# Substitutions in a minibinder against a YqgF/RNase H-like protein

The target was the YqgF/RNase H-like domain-containing protein from *Megamonas hypermegale*.

Target sequence: MIRMNDCFISIDPGREKTGIAVFSFNGEIYWHGIVSSEKLLDKINQLIDNFFIKLLVIGSGTSSKQKQRLLKENFPLLDFTVVDEYRTTDEARKLYFKDNPPRGWKRLLPLGMQTPPVPVDDYAAIAIGKKYLKLHNDI

Starting minibinder sequence: QELEELVEELKRQKYRELRREFRARIRRLGGPNMSEEAIRRIREEFYRRFEAFSRFMEEILERLQQ

Computed backbone of the complex, before any changes:
């Protein structure tokens, strides 16, 4: 623990719930979770206190532009990037079931026929963060 | 081990100090009314100053461990 690793926050914005994940730029996931969308700013402030955050990565969903402005206004010292959310919902489902394999008779069904029993907005944020890294760390 | 933890804590303290200073500067200069370019220049200065401090502390740590 000689030096603090730089991190970024990836965000899957929603109307009522927002998924969040904290990444190192090397791809390690330090934290992920879901918050009510009205508490997003408070949560980002908590994460800034605990991690060395340089960047916010936000998905490009339908209502994303208003939230992008809110985030830029409240966190002017963070860099900001938008990532296209194409197919991140499918990726979130796959990431969820990788961590939470189906049990019992459900193991016999294709994963495409199964819906996670809980919200997976944080896994959508993980998918967004992974997409950012693929697009930018290879540059 | 104790030196490594001290250096990390000093870096965290400096980060919080610089963050407070630079957020106050942005508020004085207009906050949301500032252009994106003006905000970007201040952000870049913030990171340059923190990275300079961070490198200085890492150099001190390396010298004390040799």
């Amino acid at each position: 623990m000689i030096r603090m690793n730089d991190c970024f926050i990836s965000i899957d914005p929603g109307r009522e719930k927002t998924g969040i994940a904290v990444f190192s730029f090397n791809g390690e996931i330090y934290w992920h979770g879901i918050v009510s969308s009205e508490k997003l700013l408070d949560k980002i402030n908590q994460l800034i206190d605990n991690f060395f955050i340089k960047l916010l990565v936000i998905g490009s969903g339908t209502s994303s532009k208003q939230k992008q402005r809110l985030l830029k206004e409240n966190f002017p010292l963070l860099d900001f990037t938008v990532v296209d959310e194409y197919r991140t919902t499918d990726e979130a489902r796959k990431l969820y079931f990788k961590d939470n394999p189906p049990r019992g008779w459900k193991r016999l069904l294709p994963l495409g026929m199964q819906t996670p029993p809980v919200p997976v907005d944080d896994y959508a944020a993980i998918a967004i963060g992974k997409k950012y890294l693929k697009l930018h760390n290879d540059i | 081990q104790e030196l490594e933890e001290l250096v990390e804590e000093l870096k965290r303290q400096k980060y919080r100090e610089l963050r407070r200073e630079f957020r106050a500067r942005i508020r004085r200069l207009g906050g949301p009314n500032m252009s994106e370019e003006a905000i970007r220049r201040i952000r870049e200065e913030f990171y340059r100053r923190f990275e300079a401090f961070s490198r200085f502390m890492e150099e001190i740590l390396e010298r004390l461990q040799q």

All structures and changes in binding were computed by a prediction model that scored the interface, not measured experimentally.

## Y47H

Tyr47, on binder helix 2, lay against target Lys54 and hydrogen-bonded to the backbones of Lys54 and Leu77. With Y47H, predicted affinity was higher, and this candidate became the template for further substitutions. Histidine kept the packing and the Leu77 bond, while binder Ile39 lost contact with target Pro76. These contacts did not explain the gain.

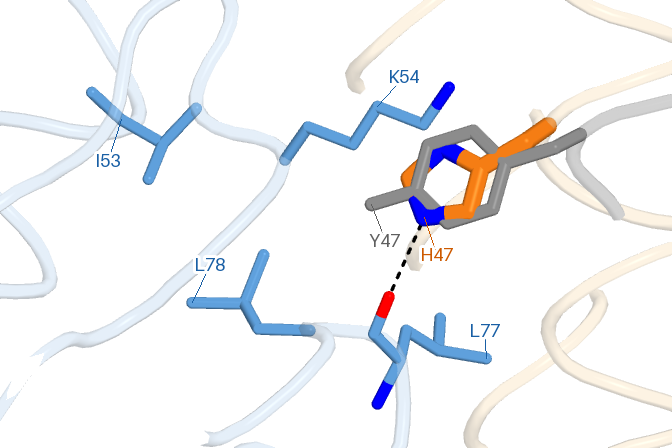
Y47H beside target Ile53, Lys54, Leu77 and Leu78, with the old side chain gray, the new one orange and target residues blue. In every panel, a dashed line is a polar contact in that particular model; some don't hold up in repeat predictions, and the text doesn't count them.

## E8F+R23L

On binder helix 1, Glu8 only grazed target Ile2, Arg3, Met4 and Phe52, while Arg23 touched target Leu77 and hydrogen-bonded to the Asn74 backbone. E8F+R23L was predicted to stabilize the complex and was carried forward. Phe8 rested against target Arg3, Met4 and Phe52, and Leu23 against Pro76 and Leu77. Hydrophobic side chains probably suited these largely nonpolar patches better than charged ones.

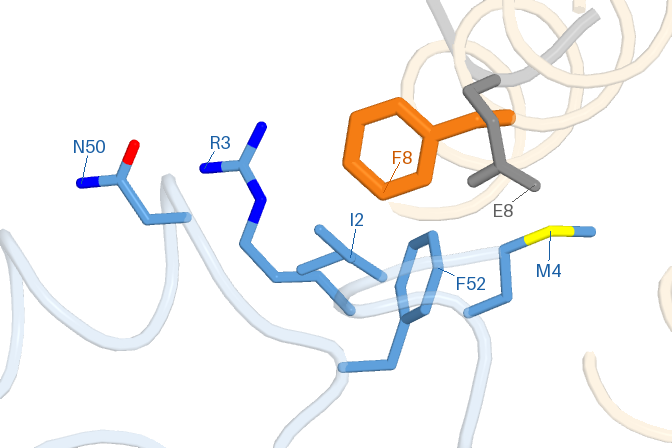
E8F near target Arg3, Met4 and Phe52.

## K11Y+E58V

Binder Lys11 hydrogen-bonded to the target's Met4 backbone and touched Phe52; binder Glu58 scarcely reached Met4. The candidate was inferior by the score and was set aside. Tyr11 contacted both target residues without the hydrogen bond, and Val58 made no lasting contact. Losing that bond may have contributed.

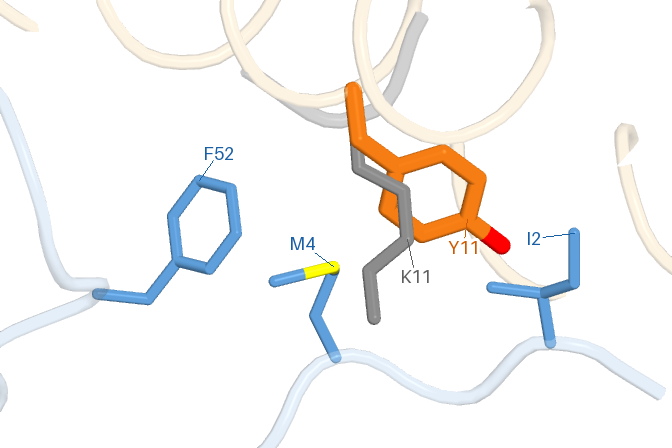
K11Y near target Ile2, Met4 and Phe52.

## Q1S+E4Y

At the binder's N-terminus, Gln1 had no consistent partner and Glu4 brushed target Met4. Predicted affinity was higher with Q1S+E4Y, and both substitutions joined the template. Ser1 remained unengaged, but Tyr4 packed against Met4 and hydrogen-bonded to the target's Met1 backbone, making it the likelier contributor.

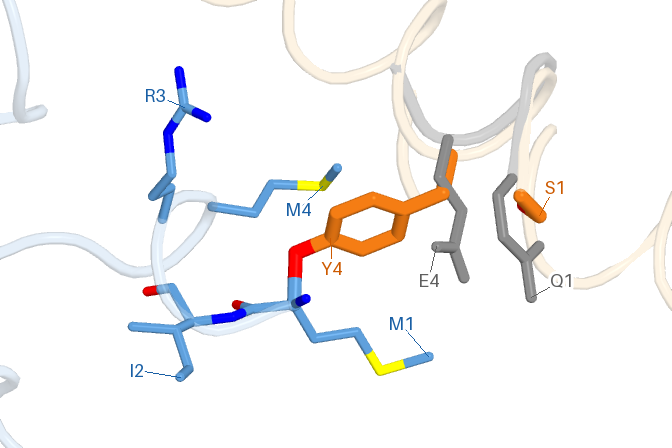
Q1S+E4Y with target Met1, Ile2, Arg3 and Met4.

## F8E

This substitution restored glutamate in place of binder Phe8, which covered target Arg3, Met4 and Phe52. It was predicted to destabilize the complex, so Phe8 stayed. Glu8 hardly touched those residues, and binder Tyr4, Val7 and Lys11 lost interactions with Met4. New polar contacts, including a salt bridge from binder Glu58 to target Arg3, did not compensate. The ring appeared to help seat its neighbors.

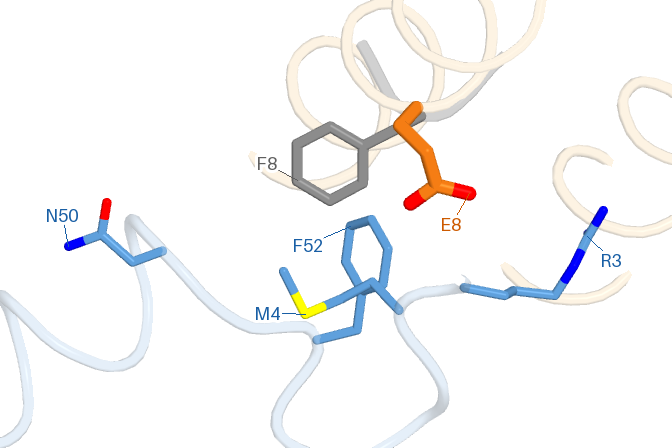
F8E beside target Arg3, Met4, Asn50 and Phe52.

## K11I+L23M

Binder Lys11 linked the target's Met4 backbone and Phe52, while Leu23 lay against target Pro76 and Leu77. Predicted affinity was lower for this candidate, and the template stood. Met23 preserved leucine's contacts. Ile11 still touched Phe52, but its hydrocarbon side chain could not donate a hydrogen bond, and binder Tyr4 and Val7 also lost their packing on Met4. Loosening there was the likelier cause.

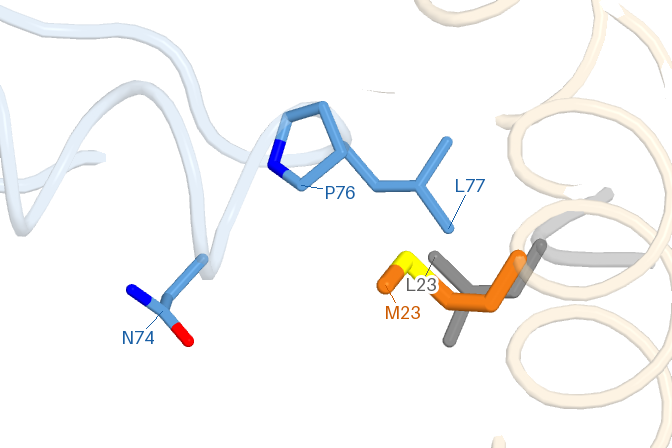
L23M near target Asn74, Pro76 and Leu77.

## K11R+Y15L

Binder Lys11 and Tyr15 both touched target Phe52 and bonded to the target backbone at Met4 and Ile53, respectively. K11R+Y15L proved inferior by the score and was dropped. Arg11 bonded to the backbones of target Arg3 and Met4 but left Phe52, while Leu15 kept only the Phe52 contact. Binder Tyr4 and Ile26 also lost packing, so no single cause stood out.

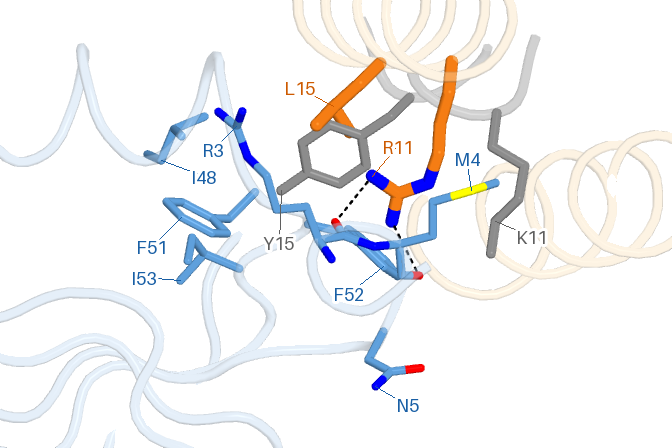
K11R+Y15L among target Arg3, Met4, Phe52 and Ile53.

## F8Q+R43M

Binder Phe8 sat on target Arg3, Met4 and Phe52. Binder Arg43 hydrogen-bonded to the target's Pro76 backbone, lay along Leu77, Leu78 and Asp79, and formed a salt bridge with Asp79. Predicted affinity was far lower with F8Q+R43M, which was discarded. The binder could not be placed reliably, perhaps because an aromatic anchor and a charge pair had been removed together.

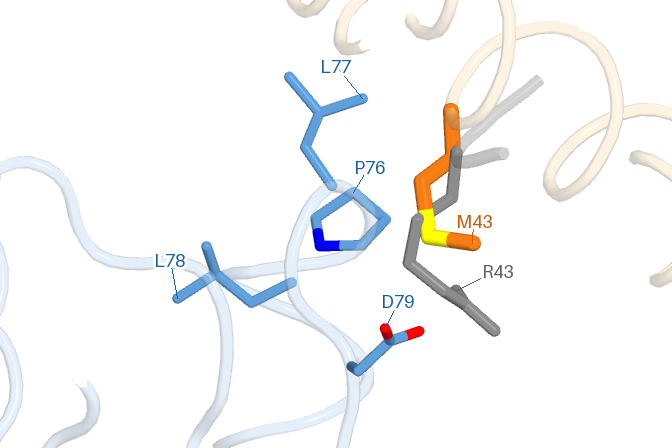
R43M with target Pro76, Leu77, Leu78 and Asp79.

## Y4H+R12Y

Binder Tyr4 engaged target Met1 and Met4, while Arg12 bonded to the target's Asp49 backbone and touched Phe52. The pair of substitutions was predicted to destabilize the complex and was not kept. Tyr12 retained arginine's contacts and added packing and another hydrogen bond with Asp49, whereas His4 lost Met1 and only skimmed Met4. Losses at position 4 may have outweighed those additions.

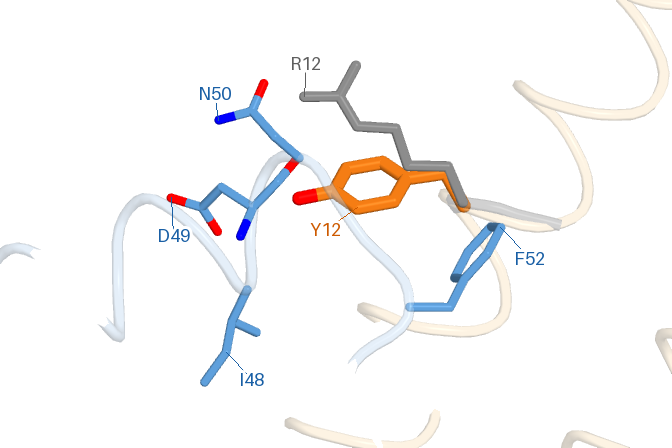
R12Y beside target Ile48, Asp49, Asn50 and Phe52.

## Y4V+Y15E

This candidate replaced two binder tyrosines: Tyr4, at target Met1 and Met4, and Tyr15, at target Phe52 and Ile53. It was greatly inferior by the score and was rejected. Neither new residue held a contact, the binder shifted, and its Val7 and Phe8 lost packing. Shortening one side chain while bringing a charge toward Phe52 plausibly unseated helix 1.

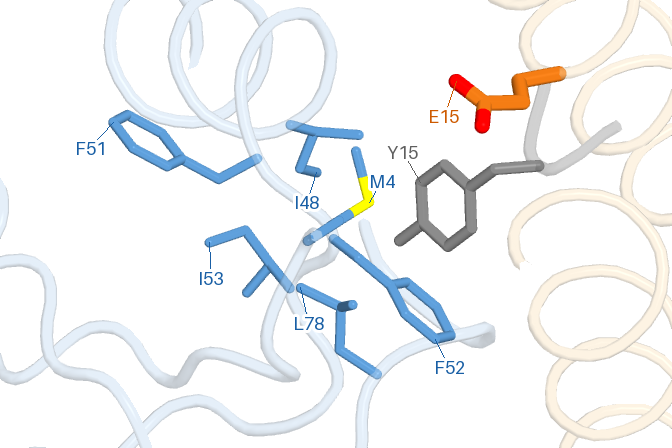
Y15E near target Ile48, Phe52 and Ile53.

## Y15I+F50Y

Binder Tyr15 and Phe50 met target Phe52 from different helices, with Tyr15 also bonding to the Ile53 backbone. Y15I+F50Y was predicted to destabilize the complex severely, and the template was retained. No dependable binding arrangement emerged. Either the missing ring at position 15 or the added hydroxyl at 50 could have disturbed packing around Phe52.

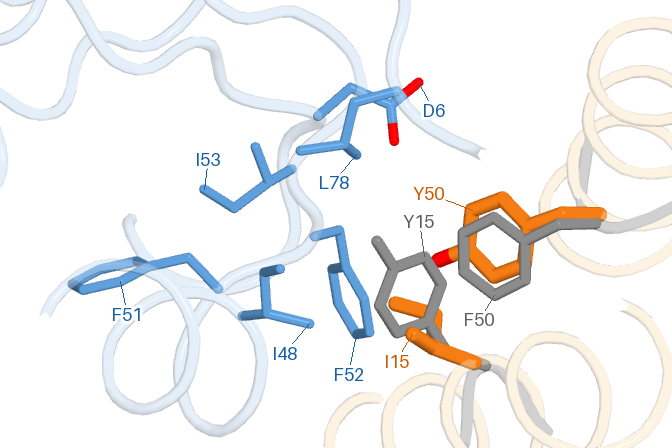
Y15I+F50Y, overlaid on the template's pose, near target Asp6, Phe52 and Ile53.

## Y15M+I26D

Binder Tyr15 contacted target Phe52 and Ile53, and Ile26 covered target Pro76 and Leu77. With both replaced, predicted affinity was lower, so neither substitution was adopted. Met15 only grazed Phe52, Asp26 made no persistent contact, and binder Leu23 lost Pro76. New contacts with target Ile2 and Asp49 apparently could not offset the thinner hydrophobic packing.

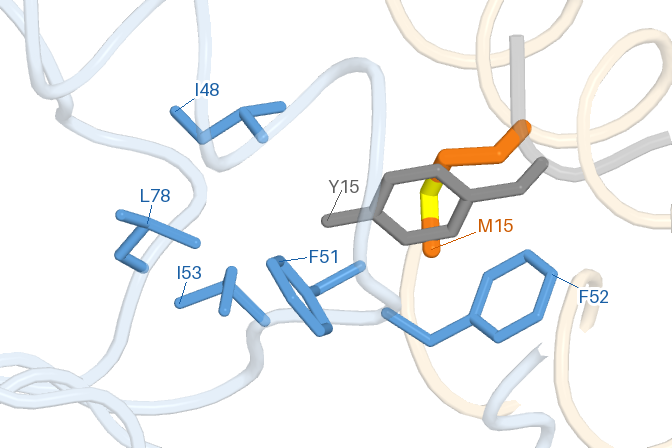
Y15M near target Ile48, Phe52 and Ile53.

## R43L+F46M

Binder Arg43 spanned the target from Pro76 to Asp79, and binder Phe46 leaned on Leu77. This candidate was far inferior by the score and was abandoned. Its placement was too uncertain to assign contacts. Leucine could supply neither arginine's salt bridge nor its hydrogen bond, a plausible cause, although losing the Phe46 ring may also have mattered.

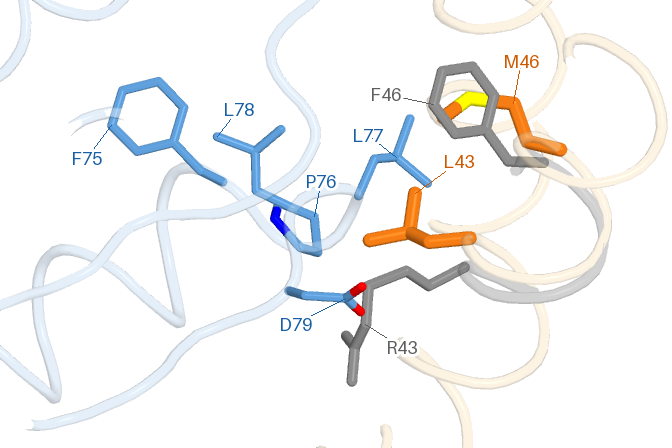
R43L+F46M, overlaid on the template's pose, near target Pro76, Leu77 and Asp79.

## V7S

Binder Val7 made a nonpolar contact with target Met4. Serine was predicted to destabilize the complex, so valine remained. Ser7 did not engage the target, and Met4 also lost its packing with binder Tyr4 and its bond to Lys11. As with F8E, one polar substitution seemed to loosen the whole cluster.

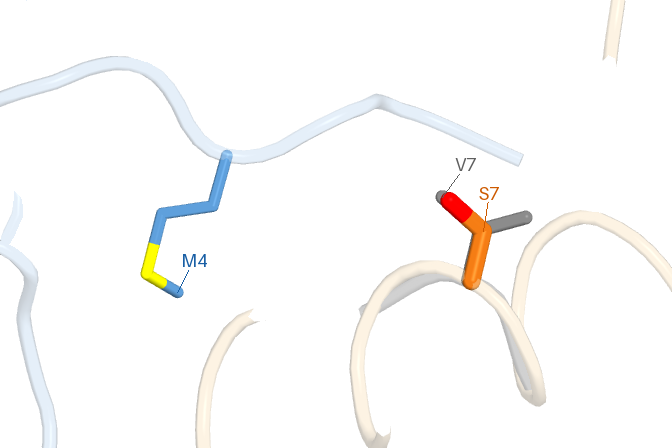
V7S beside target Met4.

## R19A

Binder Arg19 rested on target Ile48. Trimming it to alanine left predicted affinity essentially unchanged, and the template kept arginine. Ala19 brushed target Leu77, while binder Tyr15 gained packing on Ile48 and Tyr4 on target Ile2. Tyr15 lost its bond to target Ile53, and binder Ile26 lost Leu77. These interactions were apparently replaceable.

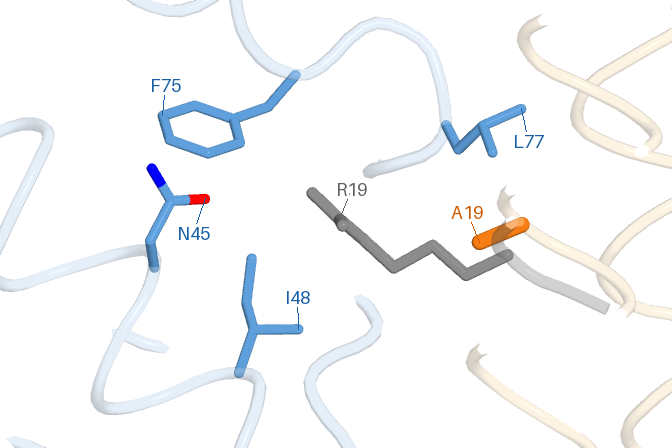
R19A among target Asn45, Ile48, Phe75 and Leu77.

## Y4E+R43K

Binder Tyr4 contacted target Met1 and Met4, and Arg43 bridged target Pro76 and Asp79. Predicted affinity was lower with Y4E+R43K, which was not carried forward. Lys43 kept the salt bridge and some packing but lost the Pro76 bond. Glu4 disengaged, and binder Lys11 lost its Met4 bond. Retained charge may explain why the decline was milder than in candidates with Met43 or Leu43, though their accompanying substitutions differed.

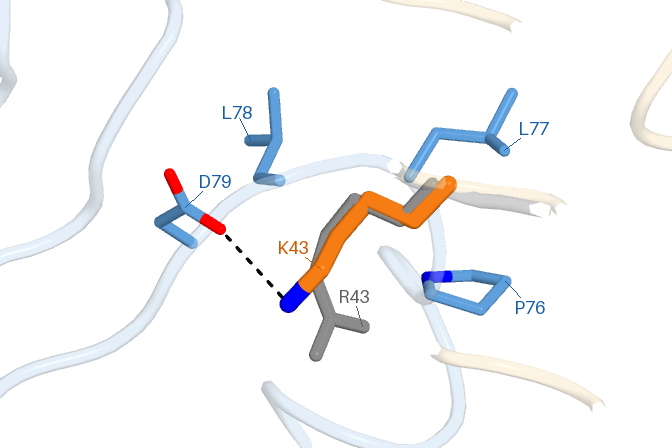
R43K beside target Pro76, Leu77, Leu78 and Asp79.

## Y15V+F22V

Binder Tyr15 engaged target Phe52 and Ile53, and Phe22 lay on target Leu77. The two valines were predicted to destabilize the complex greatly and were rejected. They still touched Phe52 and Leu77, respectively, and binder Arg12 gained a salt bridge with target Asp49. The Ile53 bond and binder Ile26's contact with Leu77 disappeared, but R19A had tolerated both losses. Reduced aromatic bulk was therefore a likelier explanation.

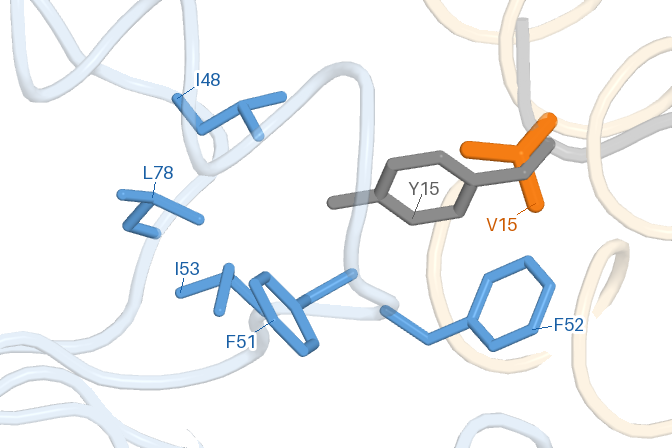
Y15V near target Ile48, Phe52 and Ile53.

## The design carrying Q1S+E4Y+E8F+R23L+Y47H

The best design combined these five substitutions. It was far superior to the starting binder by the score, and its interface was predicted with confidence.

Final sequence: SELYELVFELKRQKYRELRREFLARIRRLGGPNMSEEAIRRIREEFHRRFEAFSRFMEEILERLQQ

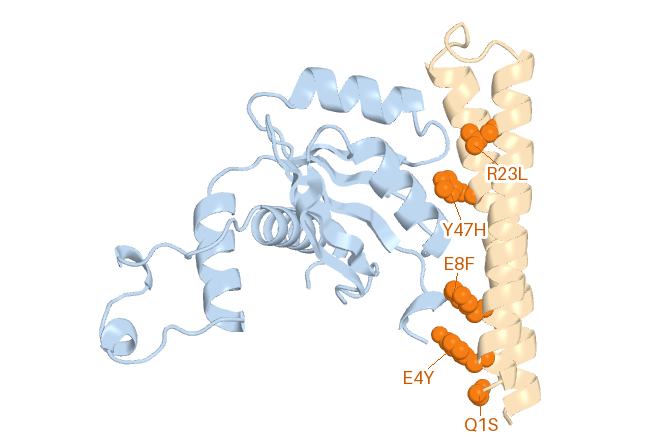
The final complex, with the target pale blue, the binder pale orange and side chains that differ from the start as orange spheres.

The predictions favored hydrophobic and aromatic coverage of target Met4 and Phe52. Single substitutions supported binder Val7 and Phe8 over polar alternatives. Paired substitutions suggested keeping Tyr4 and Lys11, which combined packing with hydrogen bonds to the target backbone, and a large aromatic residue at position 15. Every candidate lacking Tyr15 was inferior, although each carried a second change.

Around target Pro76 and Leu77, the favored binder presented nonpolar Phe22, Leu23, Ile26 and Phe46, with Arg43 supplying a long, positive side chain to target Asp79. That evidence also came from pairs. Histidine was preferred to tyrosine at binder position 47, and position 19 tolerated alanine.

The predictions argued against polar replacements at binder positions 7 and 8 and, less directly, against acidic residues at 4, 15 and 26, smaller side chains at 15 and 22, and loss of the positive charge at 43.